Mutating a nanobody against a CYTH domain protein

The surface covered by this nanobody lay on a CYTH domain-containing protein from Pentatominae, where strands, loops and a helical stretch near the end of the chain came together. It offered hydrophobic side chains, exposed backbone and scattered charges.

Target sequence: MSVNKRNIEIKACIKDITELLEKVKSHSDTKEEIIRQEDHFFNAIHGRLKLRILEDDKAQLICYERDDRAGPKLSKYSIALCEDAENMKTVLSTSLGIKGSVKKTRHLFFIKNTRIHVDEVENLGDFIEFEVVLDENQTEEDGKTVAYDLMKLLGVHESDLICGAYMDMILSTKT

Starting nanobody: DVQLVESGGGLVQPGGSLRLSCAASESNFSKYLRAWYRQGPGEQRELVAVITGDGITNYADSVKGRFTISRDNAKNMVYLLMSNLRPEDTAVYYCNRGGLSPWGQGTQVTVSS

The predicted pose of the binder on its target:
């Protein structure tokens, strides 16, 4: 496990998911992987807390900070793996309360050192995320340059980043 | 291809009410969050209200308690009921899917005595 893993991340709204998926597939180093996820968000004293339920009653408990600014930004998080997702959800719901839940279908690709998510999110819309994994010799600015180059390559515009940031801001106040 | 047509604007006195409508032509209308934005003279476009596909709403502070967003997924319609209108609400109102280009023509709301 990498203790000091650093990613530069962007999130943008998608106008035409079919068109974008074709473009991503044409540049991807890997075959498309489809992941179904159900995220449950809980009240927390510090930061943000979610339980990501995957297949076979497995889950990830994730603590992170939300940064609602548009554009590429550094991401830090902590993850604990769980084998009893349904009971974990019950324990957390009972003790902390649920702020909300999100179901998504994630299309996963890789282009060099960048993890690409094309997400269909129930009731919200479609989004693309880049996670540029920085090696020990790369700066944050190196990662931002990679992210911007990928935006150009894939036809993701800066205005689409503002859309993603606004959507995150709007939804963060529901609880 | 998504097409959005806003309607229902007009001239109204302070304290009055209007109901804006937005017709969307797309499959899977209920899949997407819908929003109303507005742009006043010489101002930046700002978010007014949002509603998720399953009906969860949020509002800008300036309109909370006065405006109500709703949707009819069977008719592919989004609505904005505006009550207790103020001169500051004067703007072109746009219906949009999360702030994505292109924008429609909008519908003008003018609140003046």
């Amino acid at each position: 496990m990498s203790v000091n893993k650093r990613n530069i991340e962007i999130k943008a709204c998608i106008k035409d998911i079919t068109e974008l998926l074709e473009k991503v597939k044409s540049h991807s180093d890997t075959k498309e992987e489809i992941i179904r996820q159900e995220d449950h968000f809980f009240n927390a004293i510090h930061g943000r807390l979610k339980l990501r339920i995957l297949e076979d009653d497995k889950a990830q408990l994730i603590c992170y900070e939300r940064d609602d600014r548009a554009g590429p930004k550094l991401s830090k998080y902590s993850i604990a793996l769980c084998e009893d997702a349904e009971n974990m959800k019950t324990v957390l719901s009972t003790s902390l309360g649920i702020k909300g839940s999100v179901k998504k279908t994630r299309h996963l690709f890789f282009i060099k050192n960048t993890r690409i998510h094309v997400d269909e999110v129930e009731n919200l819309g479609d989004f693309i995320e880049f996670e540029v994994v920085l090696d020990e010799n790369q700066t944050e600015e190196d990662g931002k340059t990679v992210a911007y180059d990928l935006m150009k390559l894939l036809g993701v515009h800066e205005s689409d980043l503002i859309c993603g940031a606004y959507m995150d801001m709007i939804l963060s106040t529901k609880t | 291809d998504v097409q959005l047509v806003e309607s229902g604007g007009g001239l109204v006195q302070p304290g009055g009410s209007l109901r804006l409508s937005c017709a969307a032509s797309e499959s899977n209308f209920s899949k997407y969050l819908r929003a109303w934005y507005r742009q006043g003279p010489g101002e930046q476009r700002e978010l007014v209200a949002v509603i998720t596909g399953d009906g969860i709403t949020n509002y800008a502070d300036s309109v909370k308690g006065r405006f109500t967003i709703s949707r009819d997924n069977a008719k592919n319609m989004v609505y904005l009921l505006m009550s207790n209108l103020r001169p500051e609400d004067t703007a072109v109102y746009y219906c949009n899917r999360g702030g994505l280009s292109p924008w429609g023509q909008g519908t003008q709301v003018t609140v003046s005595s």

All structures and binding effects described here were predicted by computer, and none was measured. Residues are numbered sequentially along each chain, not by an antibody scheme.

At the start, the binder's CDR1 loop ran along target residues Asn123 to Asp126, CDR2 met Asn123, Leu124, Thr173 and Lys174, and CDR3 lay against Cys13 to Lys15. Each trial was built on the running best and compared with it.

Trial 1, K31M in CDR1, gave a large predicted loss of affinity. The binder's Lys31 had formed a salt bridge with target Asp126 and backbone hydrogen bonds with Asn123 and Leu124, whereas the mutant could not be placed reliably. Methionine is similarly long but uncharged, which suggests that the charge mattered.

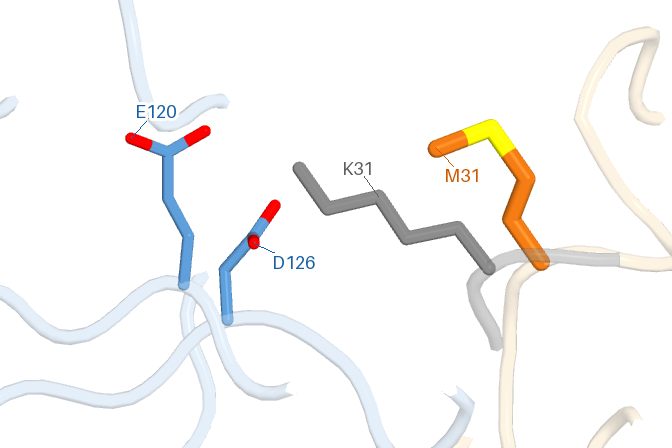
K31M near target Glu120 and Asp126, with the old side chain in gray, the new one in orange and target residues in blue. Only one of the repeated predictions is pictured each time, with dashes for its possible hydrogen bonds; only those that persist from model to model count as bonds in the text.

Trial 2 made D54L in CDR2, and predicted affinity decreased sharply. The binder's Asp54 had rested against target Asn123 and hydrogen-bonded to it. With leucine, no trustworthy complex emerged, perhaps because a hydrocarbon side chain cannot satisfy the asparagine's amide.

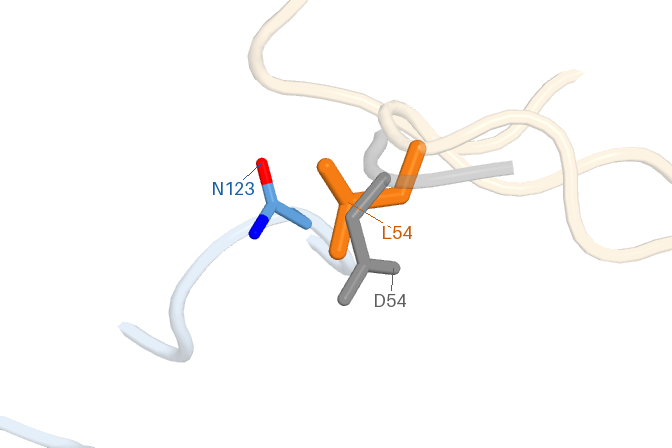
D54L beside target Asn123.

Trial 3, Y32R/L33S/R97E, greatly underperformed the starting design in silico. In CDR1, Tyr32 had covered target Gly125, and Leu33 had nestled against Leu124 and Met167. In CDR3, Arg97 had hydrogen-bonded to the target backbone at Ile14 and Lys15. The variant's binding mode was uncertain, and with hydrophobic bulk and charge changing together, no single mutation could be blamed.

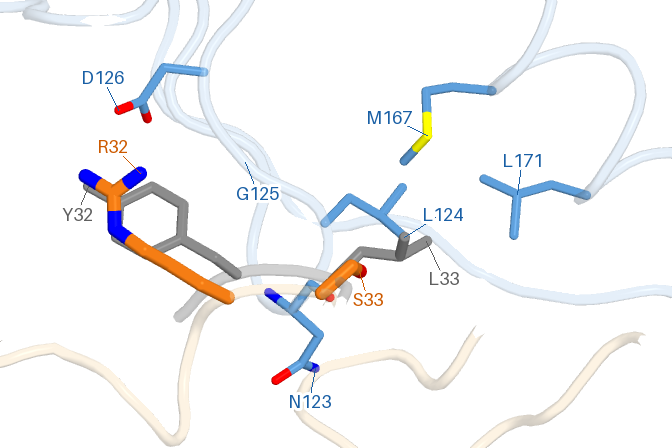
L33S and Y32R, laid onto the earlier design's pose, near target Leu124, Gly125, Asp126 and Met167.

In trial 4, R97H in CDR3 left predicted affinity far lower. No dependable arrangement replaced the one in which the binder's arginine had reached target Ile14 and Lys15. Histidine is shorter and mostly neutral, so it probably could not donate the same hydrogen bonds to their backbone carbonyls.

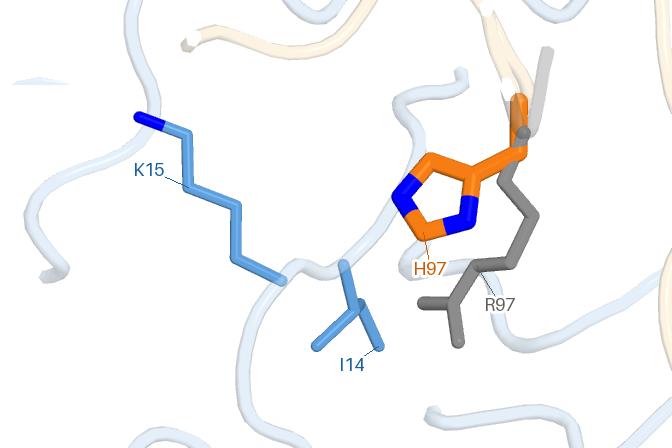
R97H beside target Ile14 and Lys15.

Trial 5, G99M in CDR3, brought a predicted gain and became the running best. The glycine had only grazed target Cys163, while methionine lay against Ile162 and Tyr166, plausibly covering hydrophobic surface that had gone unused. The nanobody also shifted. Its framework Leu47 met target Tyr166 and Met169, and its Asn58 hydrogen-bonded to the Met169 backbone. In exchange, binder Lys31 lost its backbone bond to target Leu124, and binder Leu33 and Val50 parted from Met167 and Ile170, respectively.

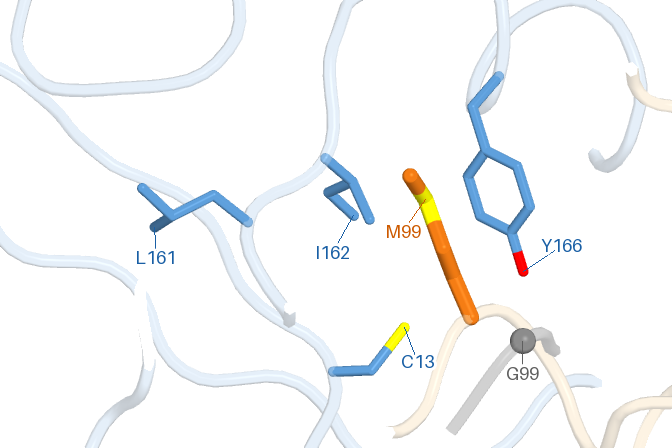
G99M among target Cys13, Leu161, Ile162 and Tyr166.

Trial 6 introduced K31R, and predicted affinity was essentially unchanged, so Lys31 stayed. Arginine kept the salt bridge to target Asp126 and added one to Glu120, while binder Tyr32 bonded to Asp126 and binder Val50 touched Met169. These additions brought no evident benefit. Read alongside K31M, the result suggests that either positive side chain was sufficient.

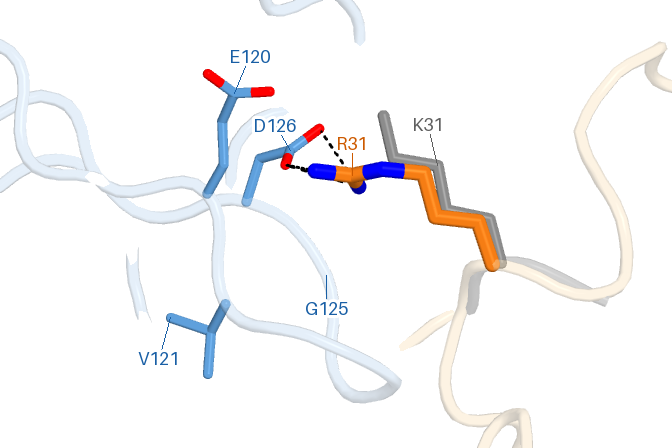
K31R near target Glu120, Val121, Gly125 and Asp126.

Trial 7, R97L, was predicted to destabilize the complex severely. Leucine has no side-chain donors to replace the arginine's hydrogen bonds to target Ile14 and Lys15, which may be why the nanobody found no convincing position.

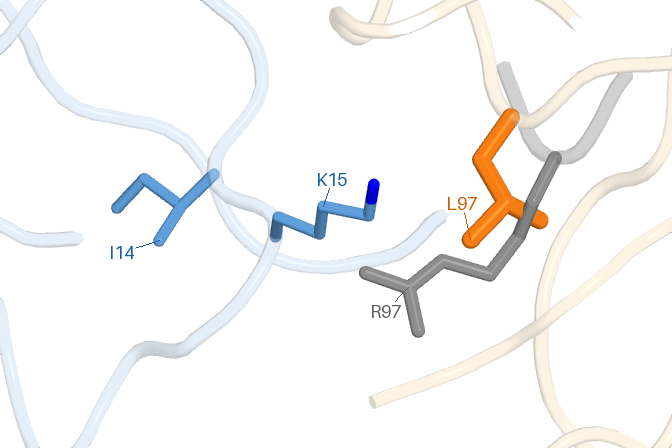
R97L beside target Ile14 and Lys15.

Trial 8 made I56S in CDR2, which increased predicted affinity and was carried forward. Isoleucine had leaned on target Lys174, and serine contacted both Thr173 and Lys174. Next door, binder Thr57 gained a backbone-to-backbone hydrogen bond with Lys174, and binder Asn58 settled against Thr173. Removing a branched hydrophobic side chain may have let CDR2 lie closer to the target's tail.

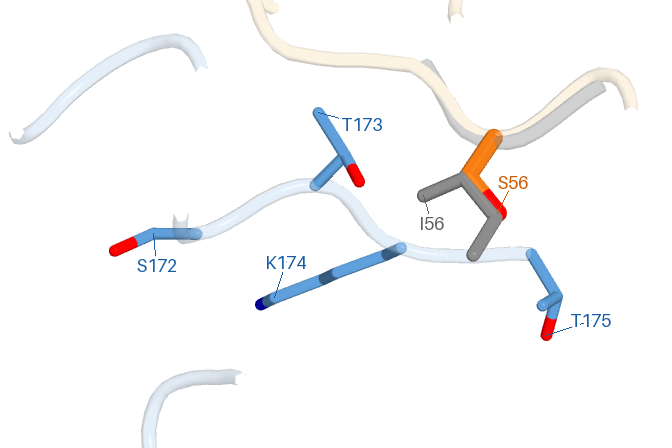
I56S alongside target Ser172, Thr173, Lys174 and Thr175.

Trial 9, L100D in CDR3, produced a large predicted loss. Leucine had fitted against target Cys13, Ile14 and Lys15. Aspartate kept only the Lys15 contact and sat close to target Asp160, while binder Ser101 lost a hydrogen bond to that same residue. Reduced packing and repulsion between the acids probably both contributed.

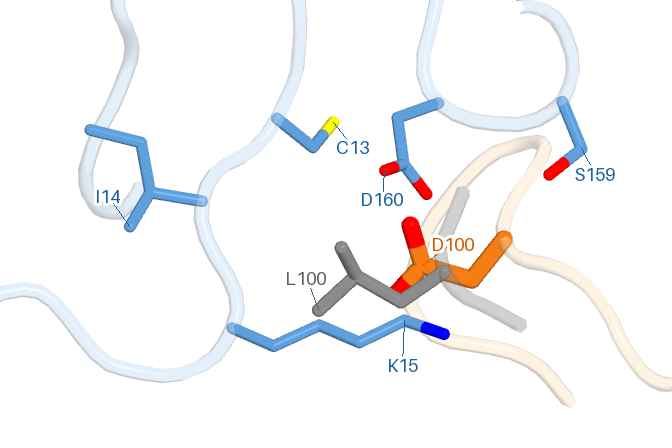
L100D among target Cys13, Ile14, Lys15 and Asp160.

With N58Q in CDR2, trial 10 had much lower predicted affinity. Asparagine had bonded to the backbone of target Met169 and sat snugly against Met169 and Thr173, but glutamine merely brushed Ile170 and Thr173. The hydrogen bonds from binder Thr57 to target Lys174 and from binder Ser101 to target Asp160 also disappeared. The amide was unchanged, so one extra methylene apparently spoiled the fit.

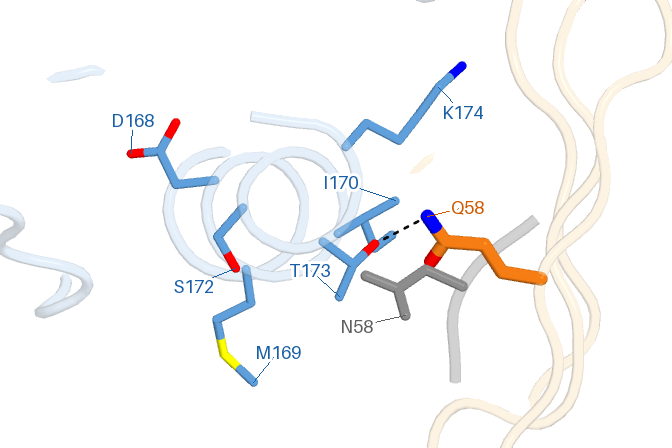
N58Q near target Met169, Ile170, Thr173 and Lys174.

Trial 11, L100F, underperformed the running best by a wide margin in silico. Leucine had rested on target Cys13 to Lys15, but the phenylalanine variant could not be positioned with confidence. Hydrophobicity alone seemed insufficient here, and the rigid ring may have been too bulky.

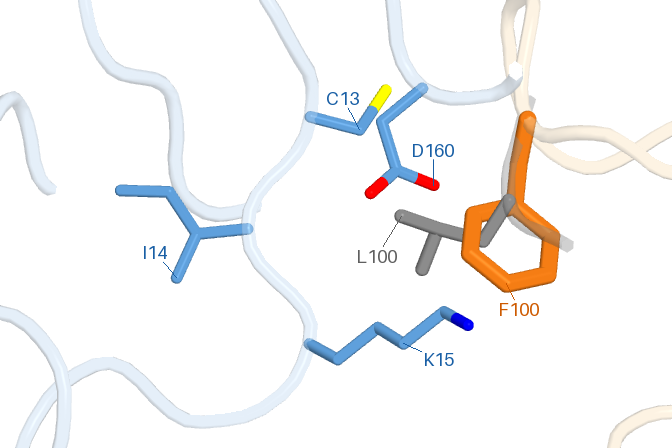
L100F among target Cys13, Ile14, Lys15 and Asp160.

Trial 12 tested R97E alone, and predicted affinity decreased steeply. The binder's contact with the backbone of target Ile14 and Lys15 gave way to an ill-defined complex. Glutamate cannot donate hydrogen bonds to carbonyls, and its failure alongside histidine and leucine pointed to a need for arginine's reach and donors.

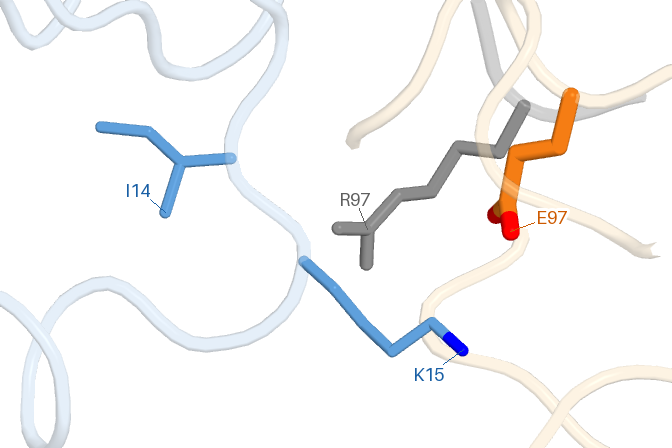
R97E beside target Ile14 and Lys15.

Trial 13 combined Y32K/L33P/S101I, for a large predicted loss. Binder Tyr32 had covered target Gly125, Leu33 had bonded to the backbone of target Leu124, and Ser101 had hydrogen-bonded to target Lys15, Ser159 and Asp160. The new contacts were too uncertain to read. Proline lacks a backbone NH and is a plausible culprit, but its effect was not isolated.

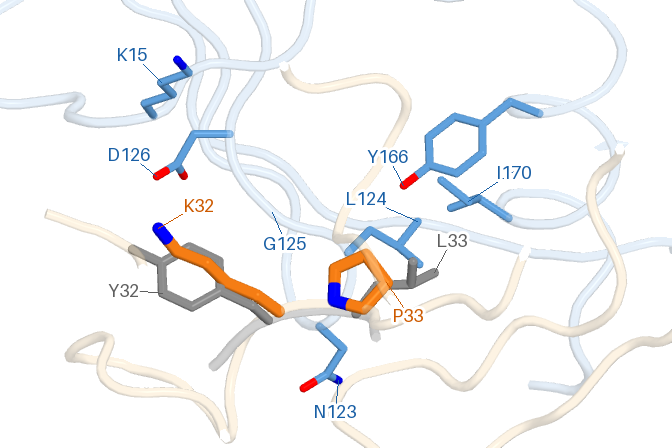
L33P and Y32K near target Asn123, Leu124, Gly125 and Ile170.

Trial 14, G53A/S56G/S101G, was predicted to destabilize the complex strongly. Binder Ala53 kept the backbone bond to target Asn123 and added packing there. However, Gly56 only skimmed the target's tail, and Gly101 retained the backbone bond to target Lys15 while losing those to Ser159 and Asp160. Lost contacts and floppier loops could explain the result, though each mutation's share was unknown.

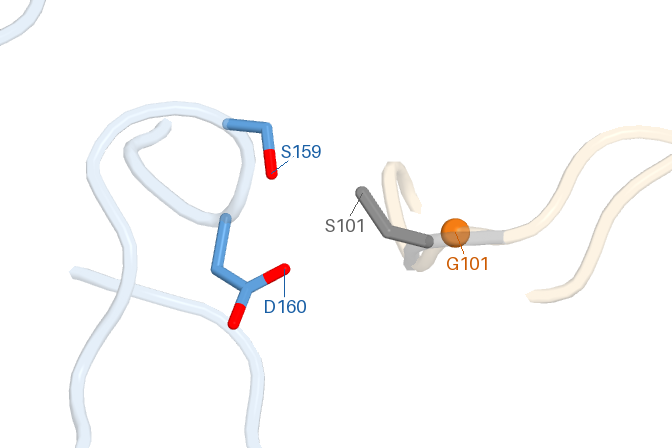
S101G beside target Ser159 and Asp160.

In trial 15, G98M in CDR3 lowered predicted affinity. Glycine had hardly reached target Cys13 and Tyr166, whereas methionine pressed against Cys13, Phe127 and Ile170. Elsewhere, the binder lost its Lys31 salt bridge to Asp126, its Met99 contact with Ile162 and a Ser101 hydrogen bond to Asp160. The added bulk seemingly cost more across the interface than it earned locally.

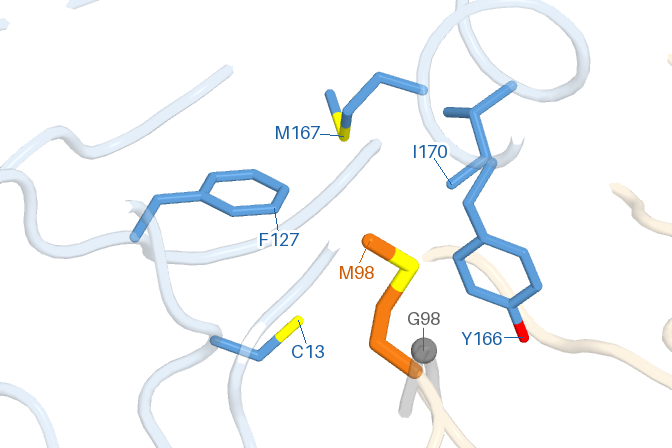
G98M among target Cys13, Phe127, Tyr166 and Ile170.

Trial 16, S56R/L100V/S101R, outperformed the running best in silico and replaced it. Binder Arg56 kept serine's contacts with target Thr173 and Lys174 and added a hydrogen bond to Thr173. The smaller Val100 still touched target Cys13 and Lys15, though not Ile14. Arg101 traded serine's hydrogen bonds for a salt bridge with target Asp160 and packing against His157, and binder Tyr32 gained a bond to target Asp126. The new charge pair is an attractive explanation, but the gain belonged to the mutations as a set.

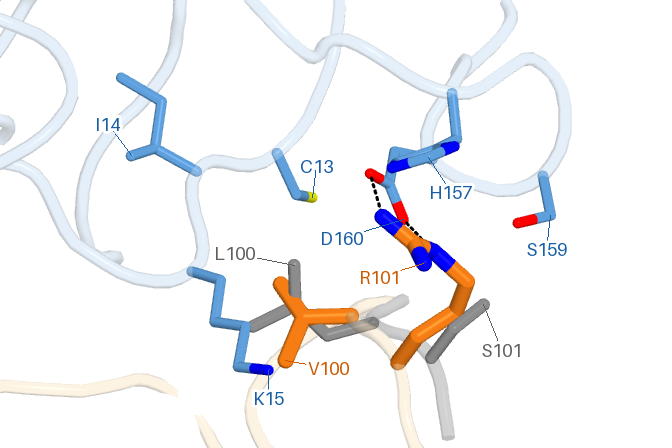
S101R and L100V near target Cys13, Lys15, His157 and Asp160.

Trial 17, M99Y, left predicted affinity about level, and Met99 was retained. Tyrosine preserved the contacts with target Ile162 and Tyr166 and also reached Asp160. The ring apparently did much the same job as methionine, with no clear return on the extra contact.

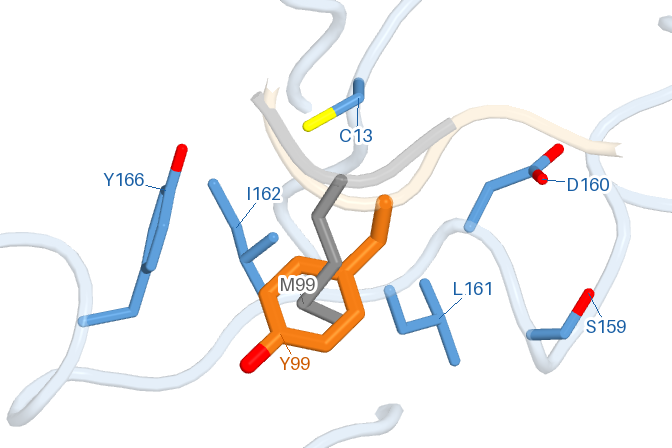
M99Y among target Asp160, Ile162 and Tyr166.

Trial 18, M99H, was predicted to stabilize the complex and was kept. Histidine maintained the packing against target Ile162 and Tyr166 and added a hydrogen bond to the Ser159 backbone. Nearby, binder Val100 reached target Ile14, and the backbone of binder Arg101 bonded to Asp160. A compact ring that could both pack and make this hydrogen bond may have offered what methionine and tyrosine did not.

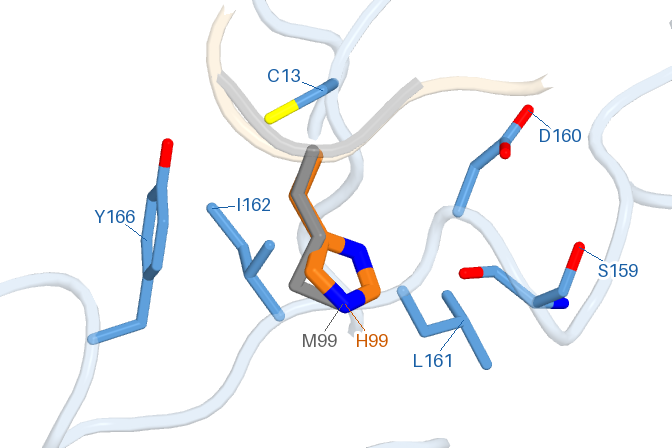
M99H among target Ser159, Asp160, Ile162 and Tyr166.

The design from trial 18 was the best overall. It carried I56R/G99H/L100V/S101R relative to the start, its predicted affinity was far higher, and its interface was modelled with confidence.

Final nanobody: DVQLVESGGGLVQPGGSLRLSCAASESNFSKYLRAWYRQGPGEQRELVAVITGDGRTNYADSVKGRFTISRDNAKNMVYLLMSNLRPEDTAVYYCNRGHVRPWGQGTQVTVSS

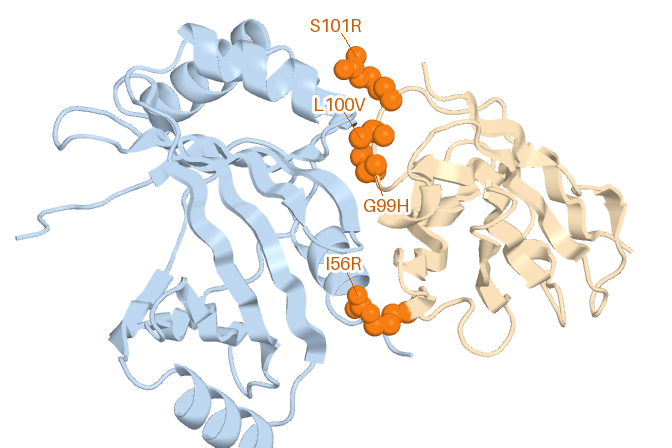
The final complex, with the target in pale blue, the binder in pale orange and side chains that differ from the start as orange spheres.

Against this target, the predictions favored preserving the binder's polar anchors: a positive side chain at position 31 facing target Asp126, Asp54 against target Asn123, Asn58 at the backbone of target Met169, and Arg97 at the backbone of target Ile14 and Lys15. In the final model, binder Leu33, Leu47 and Val50 covered the hydrophobic patch formed by target Leu124, Tyr166, Met169 and Ile170, although none was tested alone.

In CDR3, the predictions favored glycine at 98, a side chain at 99 that covered target Ile162 and Tyr166 and ideally also bonded to the nearby backbone, and a modest aliphatic residue at 100. Arginines at 56 and 101, facing the target's tail and Asp160, were favored as part of a combination. The predictions disfavored replacing polar anchors with hydrophobic residues, lengthening Asn58, putting an acid at 97 or 100 or an aromatic ring at 100, and adding bulk that disturbed contacts elsewhere.